Interviewer: The target is the Legionella chaperone-modulator protein CbpM, or possibly one domain of it: MDKNVSFSYVEVCQKYNLSEELLTEMMEHGLFETRNLKKTQFDYFTLHKIQSAQRLQRDLGINMPGVVLVLELLEELERVRNELSILQRHVDEI

The starting design is a nanobody, numbered sequentially along its chain: QVQLVESGGGLVQTGDSLRLSCAASGRTDDILAMGWFRQAPGKERELVAAIAWIRGRTYYADFAKGRFTISRDNAKNMLYLRMSSLKPEDTAVYYCAALDVSLIGDDDHLSIYWGQGTQVTVSS

The predicted pose of the binder on its target:
């Protein structure tokens, strides 16, 4: 997927099988922010997060607050991994 | 591979407190977080509270804020939920959960492990 492409609300709902109810729930729990859902342009990163949330909810069988928590924990894990990678390179240079 | 055993549930009255415990055993090295979910009849399993293993940050559902406290004892592999000011709407089966991240080849794989649940019933 081209990371510079944005998608309209209509495109997201139709192409990715995402309902207004689900997108509203995700917005209410802070997965993304917008003043007007139906006029939102979704960038690649936001759409990827939405799709990940949909997948996690289905696969883990938990409610949206739980899904948002899992996504936050995964982001924290990746940040810690990046910090360790940077520190390991500095140790190896010493 | 992770075994979770809850205890501490029971029948209490509105306004009472309870402390739930969860003992974790087995392969616990890859746990990213642990938490409590609850499920009342006819409802989805909903997050109550969680605590991350990294830095120990806690998370609470809106209905739990101010009334429930999650804590852990890493030396004993124990997770706790102290529930106060209990209401009839808190009646549910409470499940301990562990979120595990493991590698298979180059990929991360998420698993959630559930205990068998402990019933909390809050009477009027």
């Amino acid at each position: 997927m081209d990371k510079n492409v944005s998608f309209s609300y209509v495109e997201v709902c139709q192409k990715y099988n995402l309902s207004e109810e689900l997108l509203t729930e995700m917005m209410e729990h802070g997965l993304f922010e917008t003043r007007n859902l139906k006029k939102t342009q979704f960038d690649y990163f936001t759409l990827h997060k939405i799709q990940s949330a949909q997948r996690l909810q289905r696969d883990l069988g938990i409610n949206m607050p739980g899904v948002v928590l899992v996504l936050e924990l995964l982001e924290e894990l990746e940040r810690v991994r990046n910090e360790l990678s940077i520190l390991q390179r500095h140790v190896d240079e010493i | 591979q992770v075994q979770l055993v809850e205890s501490g549930g029971g029948l209490v009255q509105t306004g009472d407190s309870l402390r739930l415990s969860c003992a974790a055993s087995g392969r616990t090295d890859d746990i990213l977080a642990m938490g409590w979910f609850r499920q009342a009849p006819g409802k989805e399993r909903e997050l109550v509270a969680a605590i991350a293993w990294i830095r120990g940050r806690t998370y609470y559902a809106d209905f739990a804020k101010g009334r429930f406290t999650i804590s852990r004892d890493n030396a004993k592999n124990m997770l706790y939920l102290r529930m106060s000011s209990l209401k009839p709407e808190d009646t549910a089966v409470y499940y301990c959960a562990a979120l595990d991240v493991s590698l298979i080849g180059d990929d991360d794989h998420l698993s959630i492990y559930w205990g068998q649940g402990t019933q909390v019933t809050v009477s009027s």

How does it sit?

Designer: Every structure and every effect on binding here is computed, not measured. The nanobody lies along a leucine-rich target helix. Its Leu32, Tyr59, Leu99, Val101 and Leu110 meet target Leu73, Leu69, Val70, Leu77 and Leu74, respectively. Its Arg55 forms salt bridges with target Glu76 and Glu83, and its Asp108 with Arg81. The framework holds the target loop around Ile62 and Asn63.

Interviewer: In what direction, if any, would R55K+L110F move binding?

Designer: Sharply downward, by prediction. The mutant has no reliable pose, so new contacts can't be read. Lysine keeps the charge of Arg55 in CDR2, while phenylalanine adds a rigid ring where Leu110 in CDR3 met target Leu74. Crowding is plausible, but the mutations aren't separated.

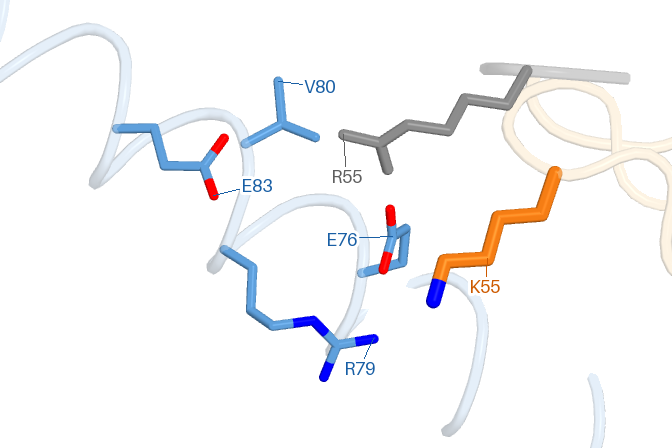
R55K near target Glu76, Arg79 and Glu83, with the old side chain gray, the new one orange and target residues blue. Here and below, any dashes link polar atoms that lie close in one sampled model; the text goes by what most predictions agree on, which may be fewer bonds.

Interviewer: How does W53R+I112M look for binding?

Designer: Promising: predicted binding improves, making this the best design so far. Position 53 in CDR2 has no lasting target contact either way. In CDR3, Ile112 rested on target Leu60, and methionine reaches Ile62 too. Its flexible chain may suit that hydrophobic patch, though W53R could also contribute.

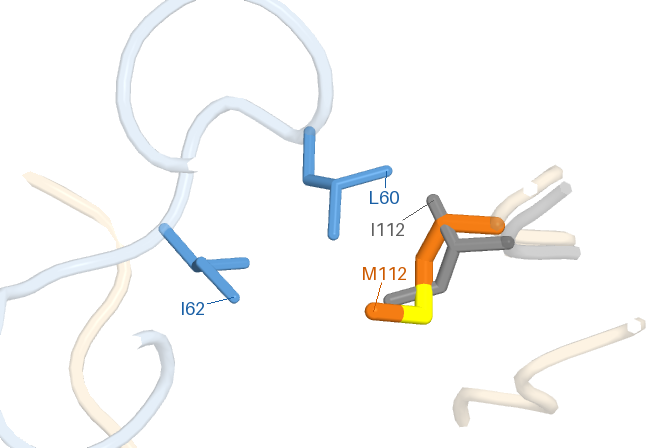
I112M beside target Leu60 and Ile62.

Interviewer: Does R55H+Y59I leave the target bound more firmly than the best design so far does?

Designer: No, far less firmly in the prediction, with no dependable pose. Histidine is shorter than the Arg55 that paired with target Glu76, and mostly uncharged. Isoleucine removes the CDR2 ring that covered target Leu69. Either change, or both, could be responsible.

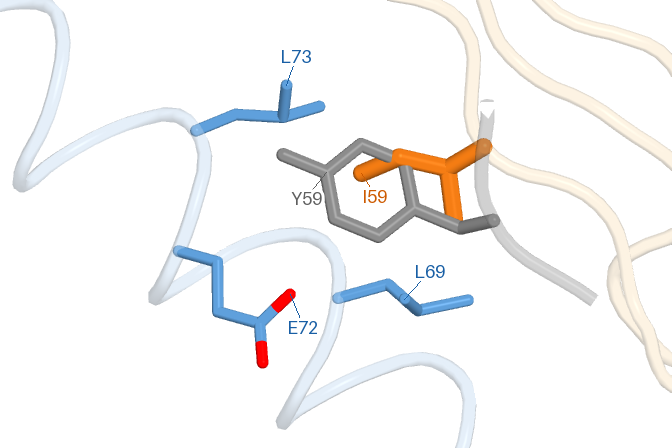
Y59I with target Leu69, Glu72 and Leu73.

Interviewer: What's D30N+S102R+D107E+S111T likely to do to binding?

Designer: Likely enhance it, so all four are carried forward. None of these positions, 30 in CDR1 and the rest in CDR3, steadily touches the target before or after, so contacts don't explain the gain. Loop shape or a more positive charge facing an acidic target might matter.

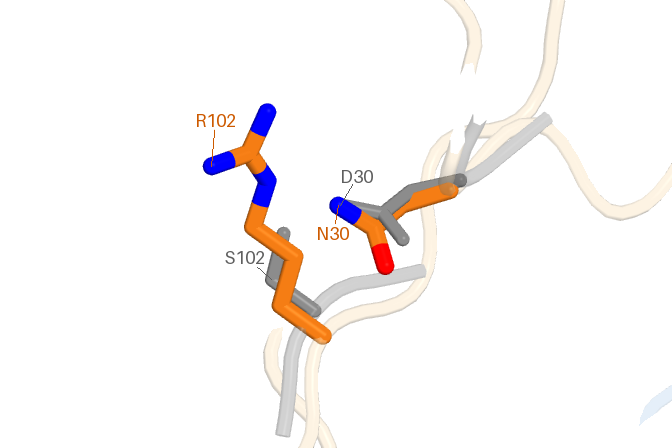
S102R and D30N, with no target residue close enough to draw.

Interviewer: Is this binder improved by A52T+R55Y+D108R+L110R?

Designer: It appears not; predicted binding worsens greatly, and no pose can be trusted. In CDR2, Ala52 only grazed target Leu73, and Arg55 paired with Glu76. In CDR3, Arg108 would face target Arg81 with a like charge, and Arg110 would bring charge to hydrophobic Leu74. Both look unfavorable, though neither is isolated.

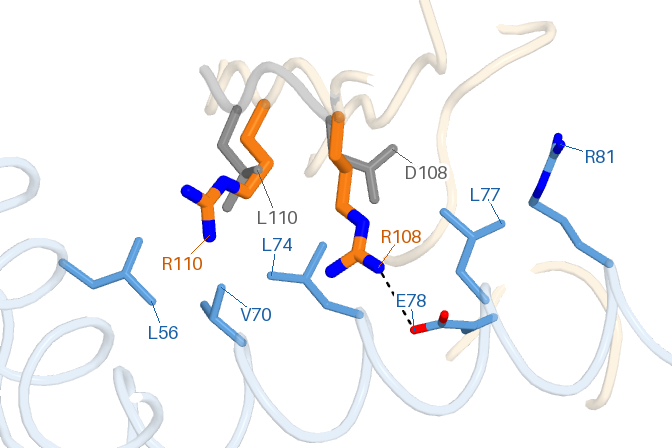
D108R and L110R near target Leu56, Leu74, Glu78 and Arg81.

Interviewer: Should V101M+D108Y go into the affinity-maturation round?

Designer: No; it seems to undermine binding. In CDR3, Met101 keeps target Leu77 but loses Leu74. Tyr108 trades the salt bridge for packing against target Leu74, Leu77 and Arg81, with hydrogen bonds to Glu78 and Arg81. Binder Met112 picks up Ile62, but framework residues 44 to 46 release target Asn63. Local gains may come at the cost of that distant hold.

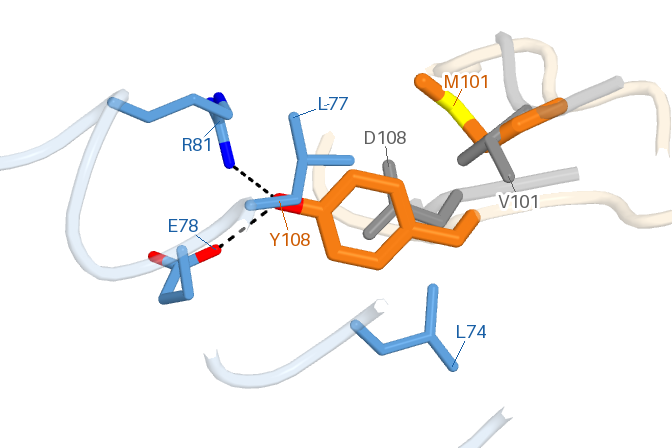
D108Y and V101M beside target Leu74, Leu77, Glu78 and Arg81.

Interviewer: Which way, if any, would R55K+D108L move binding?

Designer: Steeply downward, as modelled. Neither new side chain holds the target, so the salt bridges to Glu76 and Arg81 both vanish, and binder Leu103 also leaves Arg81. Leucine can't answer that arginine's charge, which may matter, though the lysine's share is unresolved.

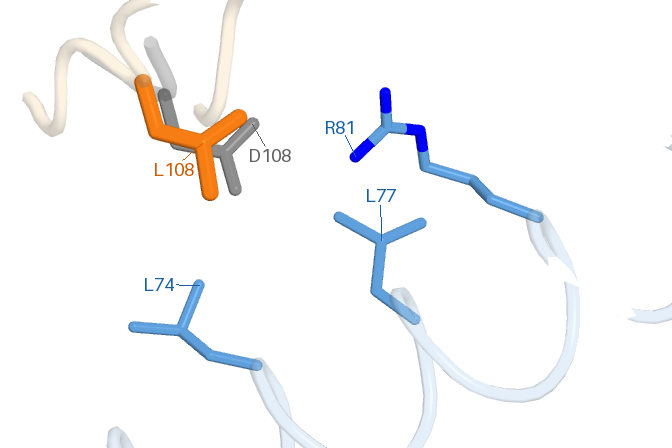
D108L near target Leu74, Leu77 and Arg81.

Interviewer: How does M34L+L110V look?

Designer: Promising: computed binding improves, and this becomes the best design so far. Position 34 in CDR1 stays clear of the target. Val110 keeps leucine's contact with target Leu74 and adds Leu56. A compact hydrophobic side chain may settle better between them, although M34L could help indirectly.

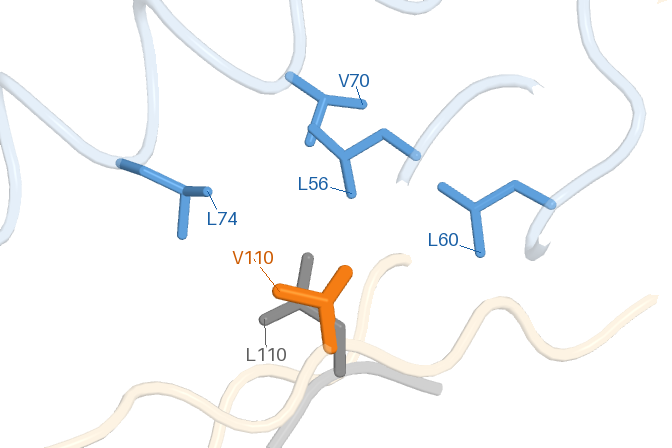
L110V among target Leu56, Leu60, Val70 and Leu74.

Interviewer: I'm curious whether L103I+T111S leaves the target bound more firmly.

Designer: No, about as firmly by prediction, so neither is kept. Ile103 lies against target Arg81 as leucine did, and Ser111, like threonine, only brushes Leu60. These conservative CDR3 swaps preserve both chemistry and contacts.

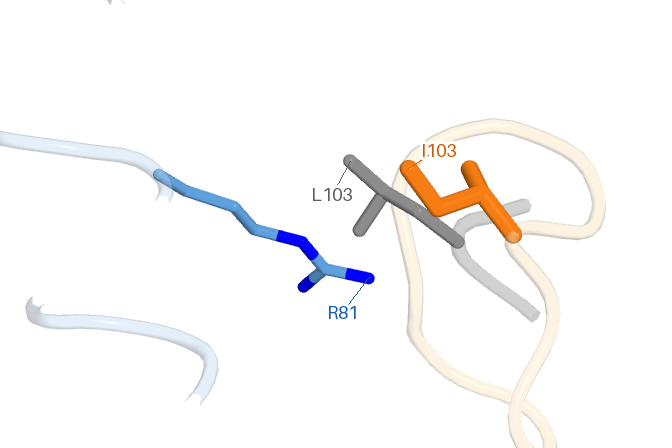
L103I beside target Arg81.

Interviewer: What's L103E+V110D likely to do?

Designer: Likely diminish binding severely; no convincing pose emerges. Glutamate replaces the leucine resting on target Arg81 and could in principle pair with it. Aspartate, however, puts a charge where valine nestled against target Leu56 and Leu74. Burying charge is costly, so I suspect V110D, without proof.

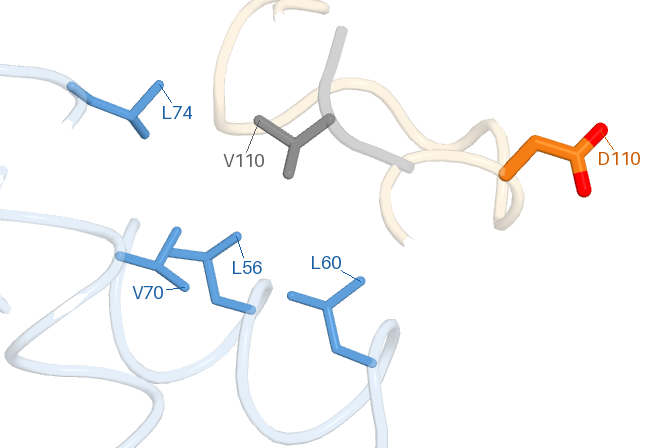
V110D, laid onto the earlier design's pose, among target Leu56, Leu60, Val70 and Leu74.

Interviewer: Is the binder improved by L32I+D108E?

Designer: It appears not; predicted binding hardly changes. Ile32 in CDR1 keeps target Leu73 and Leu77. Glu108 preserves the salt bridge to target Arg81 and no longer sits close to negatively charged Glu78, while binder Ile54 slips off Glu76. Either acid seems able to serve at 108.

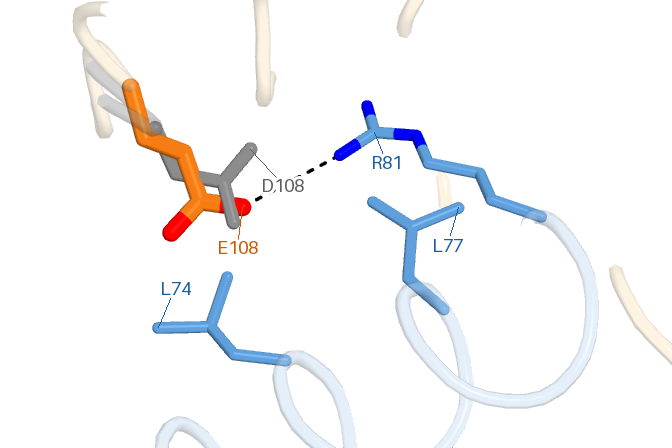
D108E near target Leu74, Leu77 and Arg81.

Interviewer: Should L32W+A52I+V101L+T111Y go into affinity maturation?

Designer: No; it is predicted to weaken binding. Trp32 keeps target Leu77 but loses Leu73, which Ile52 now presses against. Leu101 shifts from target Leu77 to Leu73, retaining Leu74, and Tyr111 loses a faint touch on Leu60. Binder Leu103 gains Leu77, but Ile54 and Arg55 leave Glu76, and Tyr59 leaves Leu73. The combined bulk may nudge CDR2 out of place.

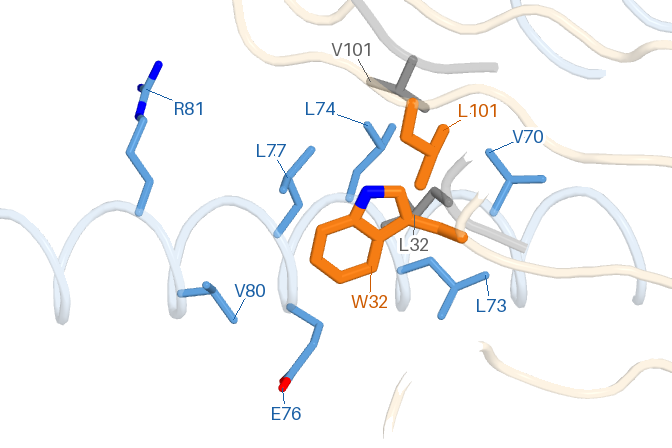
V101L and L32W near target Leu73, Leu74, Glu76 and Leu77.

Interviewer: In what direction would L32W+R55K+L103V+T111N move binding?

Designer: No real direction; the prediction stays put, and so does the best design so far. Trp32 again keeps only target Leu77. Lys55 and Val103 merely skim Glu76 and Arg81, and Asn111 still grazes Leu60. Binder Leu47 gains target Pro65 and Ile54 gains Leu77, perhaps compensating. So L32W and R55K can both be accommodated.

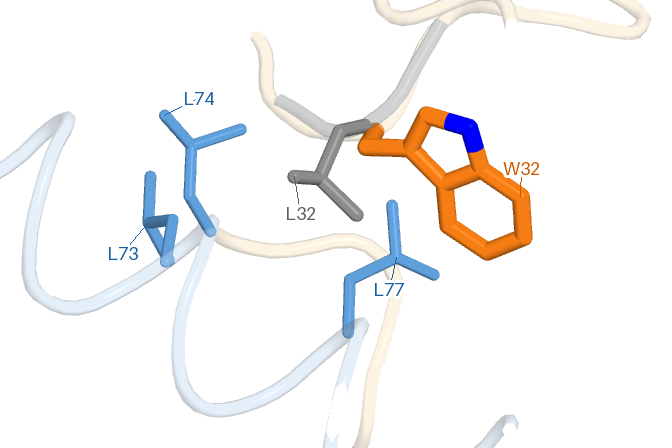
L32W beside target Leu73, Leu74 and Leu77.

Interviewer: How does I54D+D108E look for binding?

Designer: Unremarkable, with predicted binding about unchanged. In CDR2, Asp54 gives up isoleucine's contact with target Glu76, possibly through repulsion, and Arg55 loses its salt bridge there. Glu108 still pairs with target Arg81, and binder Leu47 gains Pro65. The hold on Glu76 looks dispensable.

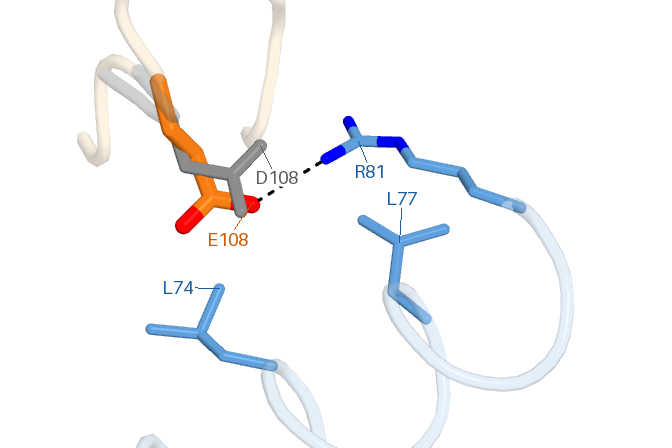
D108E with target Leu74, Leu77 and Arg81.

Interviewer: Does A50M+R55K leave the target bound more firmly?

Designer: No, just about as firmly, as computed. Met50 in CDR2 rests on target Leu69, which alanine hardly reached, while Lys55 loses Glu76. Binder Leu47 adds target Pro65 and Val110 adds Leu60, without net benefit. With lysine tolerated again, its earlier partners, L110F and D108L, become the stronger suspects, though the surrounding design has changed.

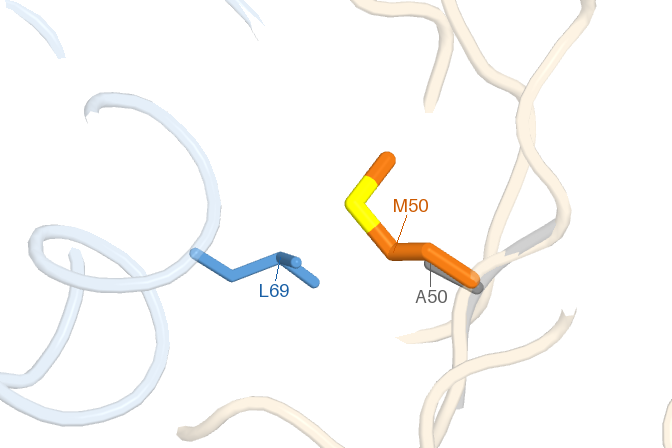
A50M beside target Leu69.

Interviewer: What's R55L+L103V likely to do to binding?

Designer: Likely nothing much. Leu55 drops the salt bridge to target Glu76, and the shorter Val103 scarcely reaches Arg81. Nothing visibly compensates, suggesting that neither contact carries much weight in this design.

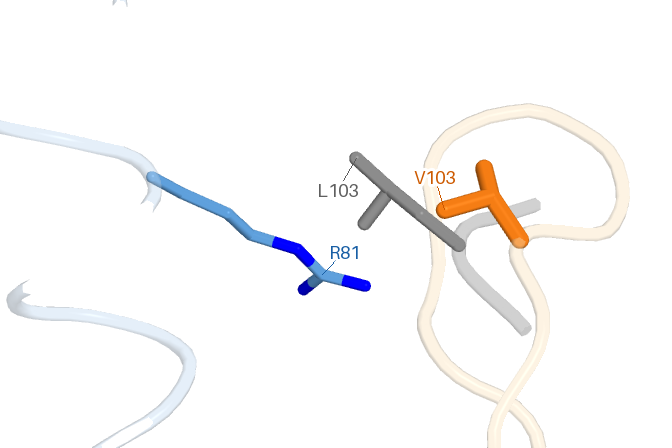
L103V near target Arg81.

Interviewer: Is this binder improved by L32F+I54K+R55L+Y59F?

Designer: It appears not; predicted binding worsens. Phe32 keeps target Leu73 and Leu77, and Phe59 keeps Leu69 and Leu73. Lys54 and Leu55 both lose Glu76, but similar losses were tolerated before, so contacts don't explain the decline. The missing tyrosine hydroxyl or the combined changes could matter.

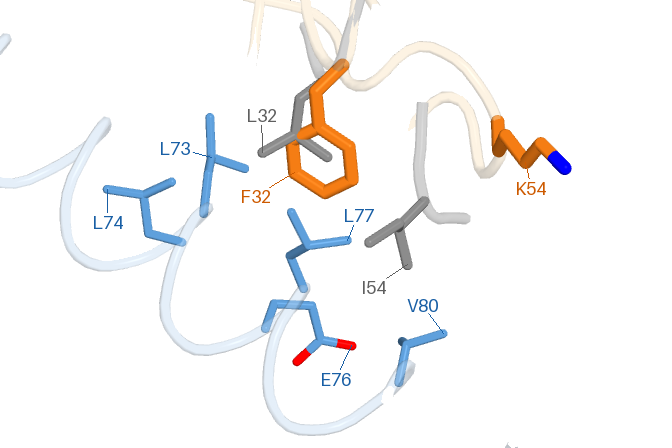
L32F and I54K near target Leu73, Glu76 and Leu77.

Interviewer: Which design is best overall?

Designer: The one carrying D30N+M34L+W53R+S102R+D107E+L110V+S111T+I112M. It has a confidently modelled interface and is predicted to bind far better than the start. Its sequence is: QVQLVESGGGLVQTGDSLRLSCAASGRTDNILALGWFRQAPGKERELVAAIARIRGRTYYADFAKGRFTISRDNAKNMLYLRMSSLKPEDTAVYYCAALDVRLIGDEDHVTMYWGQGTQVTVSS

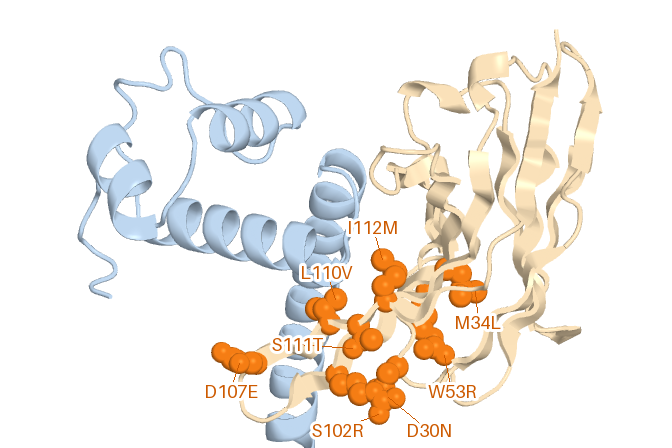
The whole final complex, target pale blue and binder pale orange, with side chains that differ from the start as orange spheres.

Interviewer: What does this target want from a binder?

Designer: The predictions favor hydrophobic cover along its helix, held at both ends. Binder Leu32, Tyr59, Leu99 and Val101 cover target Leu69, Val70, Leu73, Leu74 and Leu77. A compact hydrophobic residue such as valine suits binder position 110, against Leu56 and Leu74, and methionine suits 112, against Leu60.

At one end, the predictions favor aspartate or glutamate at binder position 108, facing target Arg81. At the other, framework Phe37 and Trp114 cover target Ile62, while Arg45 and Leu47 hydrogen-bond to Asn63 through their backbones. Binder positions 54, 55, 103 and 111 are more forgiving, and the salt bridge to Glu76 appears optional.

They disfavor charge or an aromatic ring at 110, losing the acid at 108, replacing Tyr59, and enlarging several side chains at once. Those warnings all come from combined mutations, so each is an inference.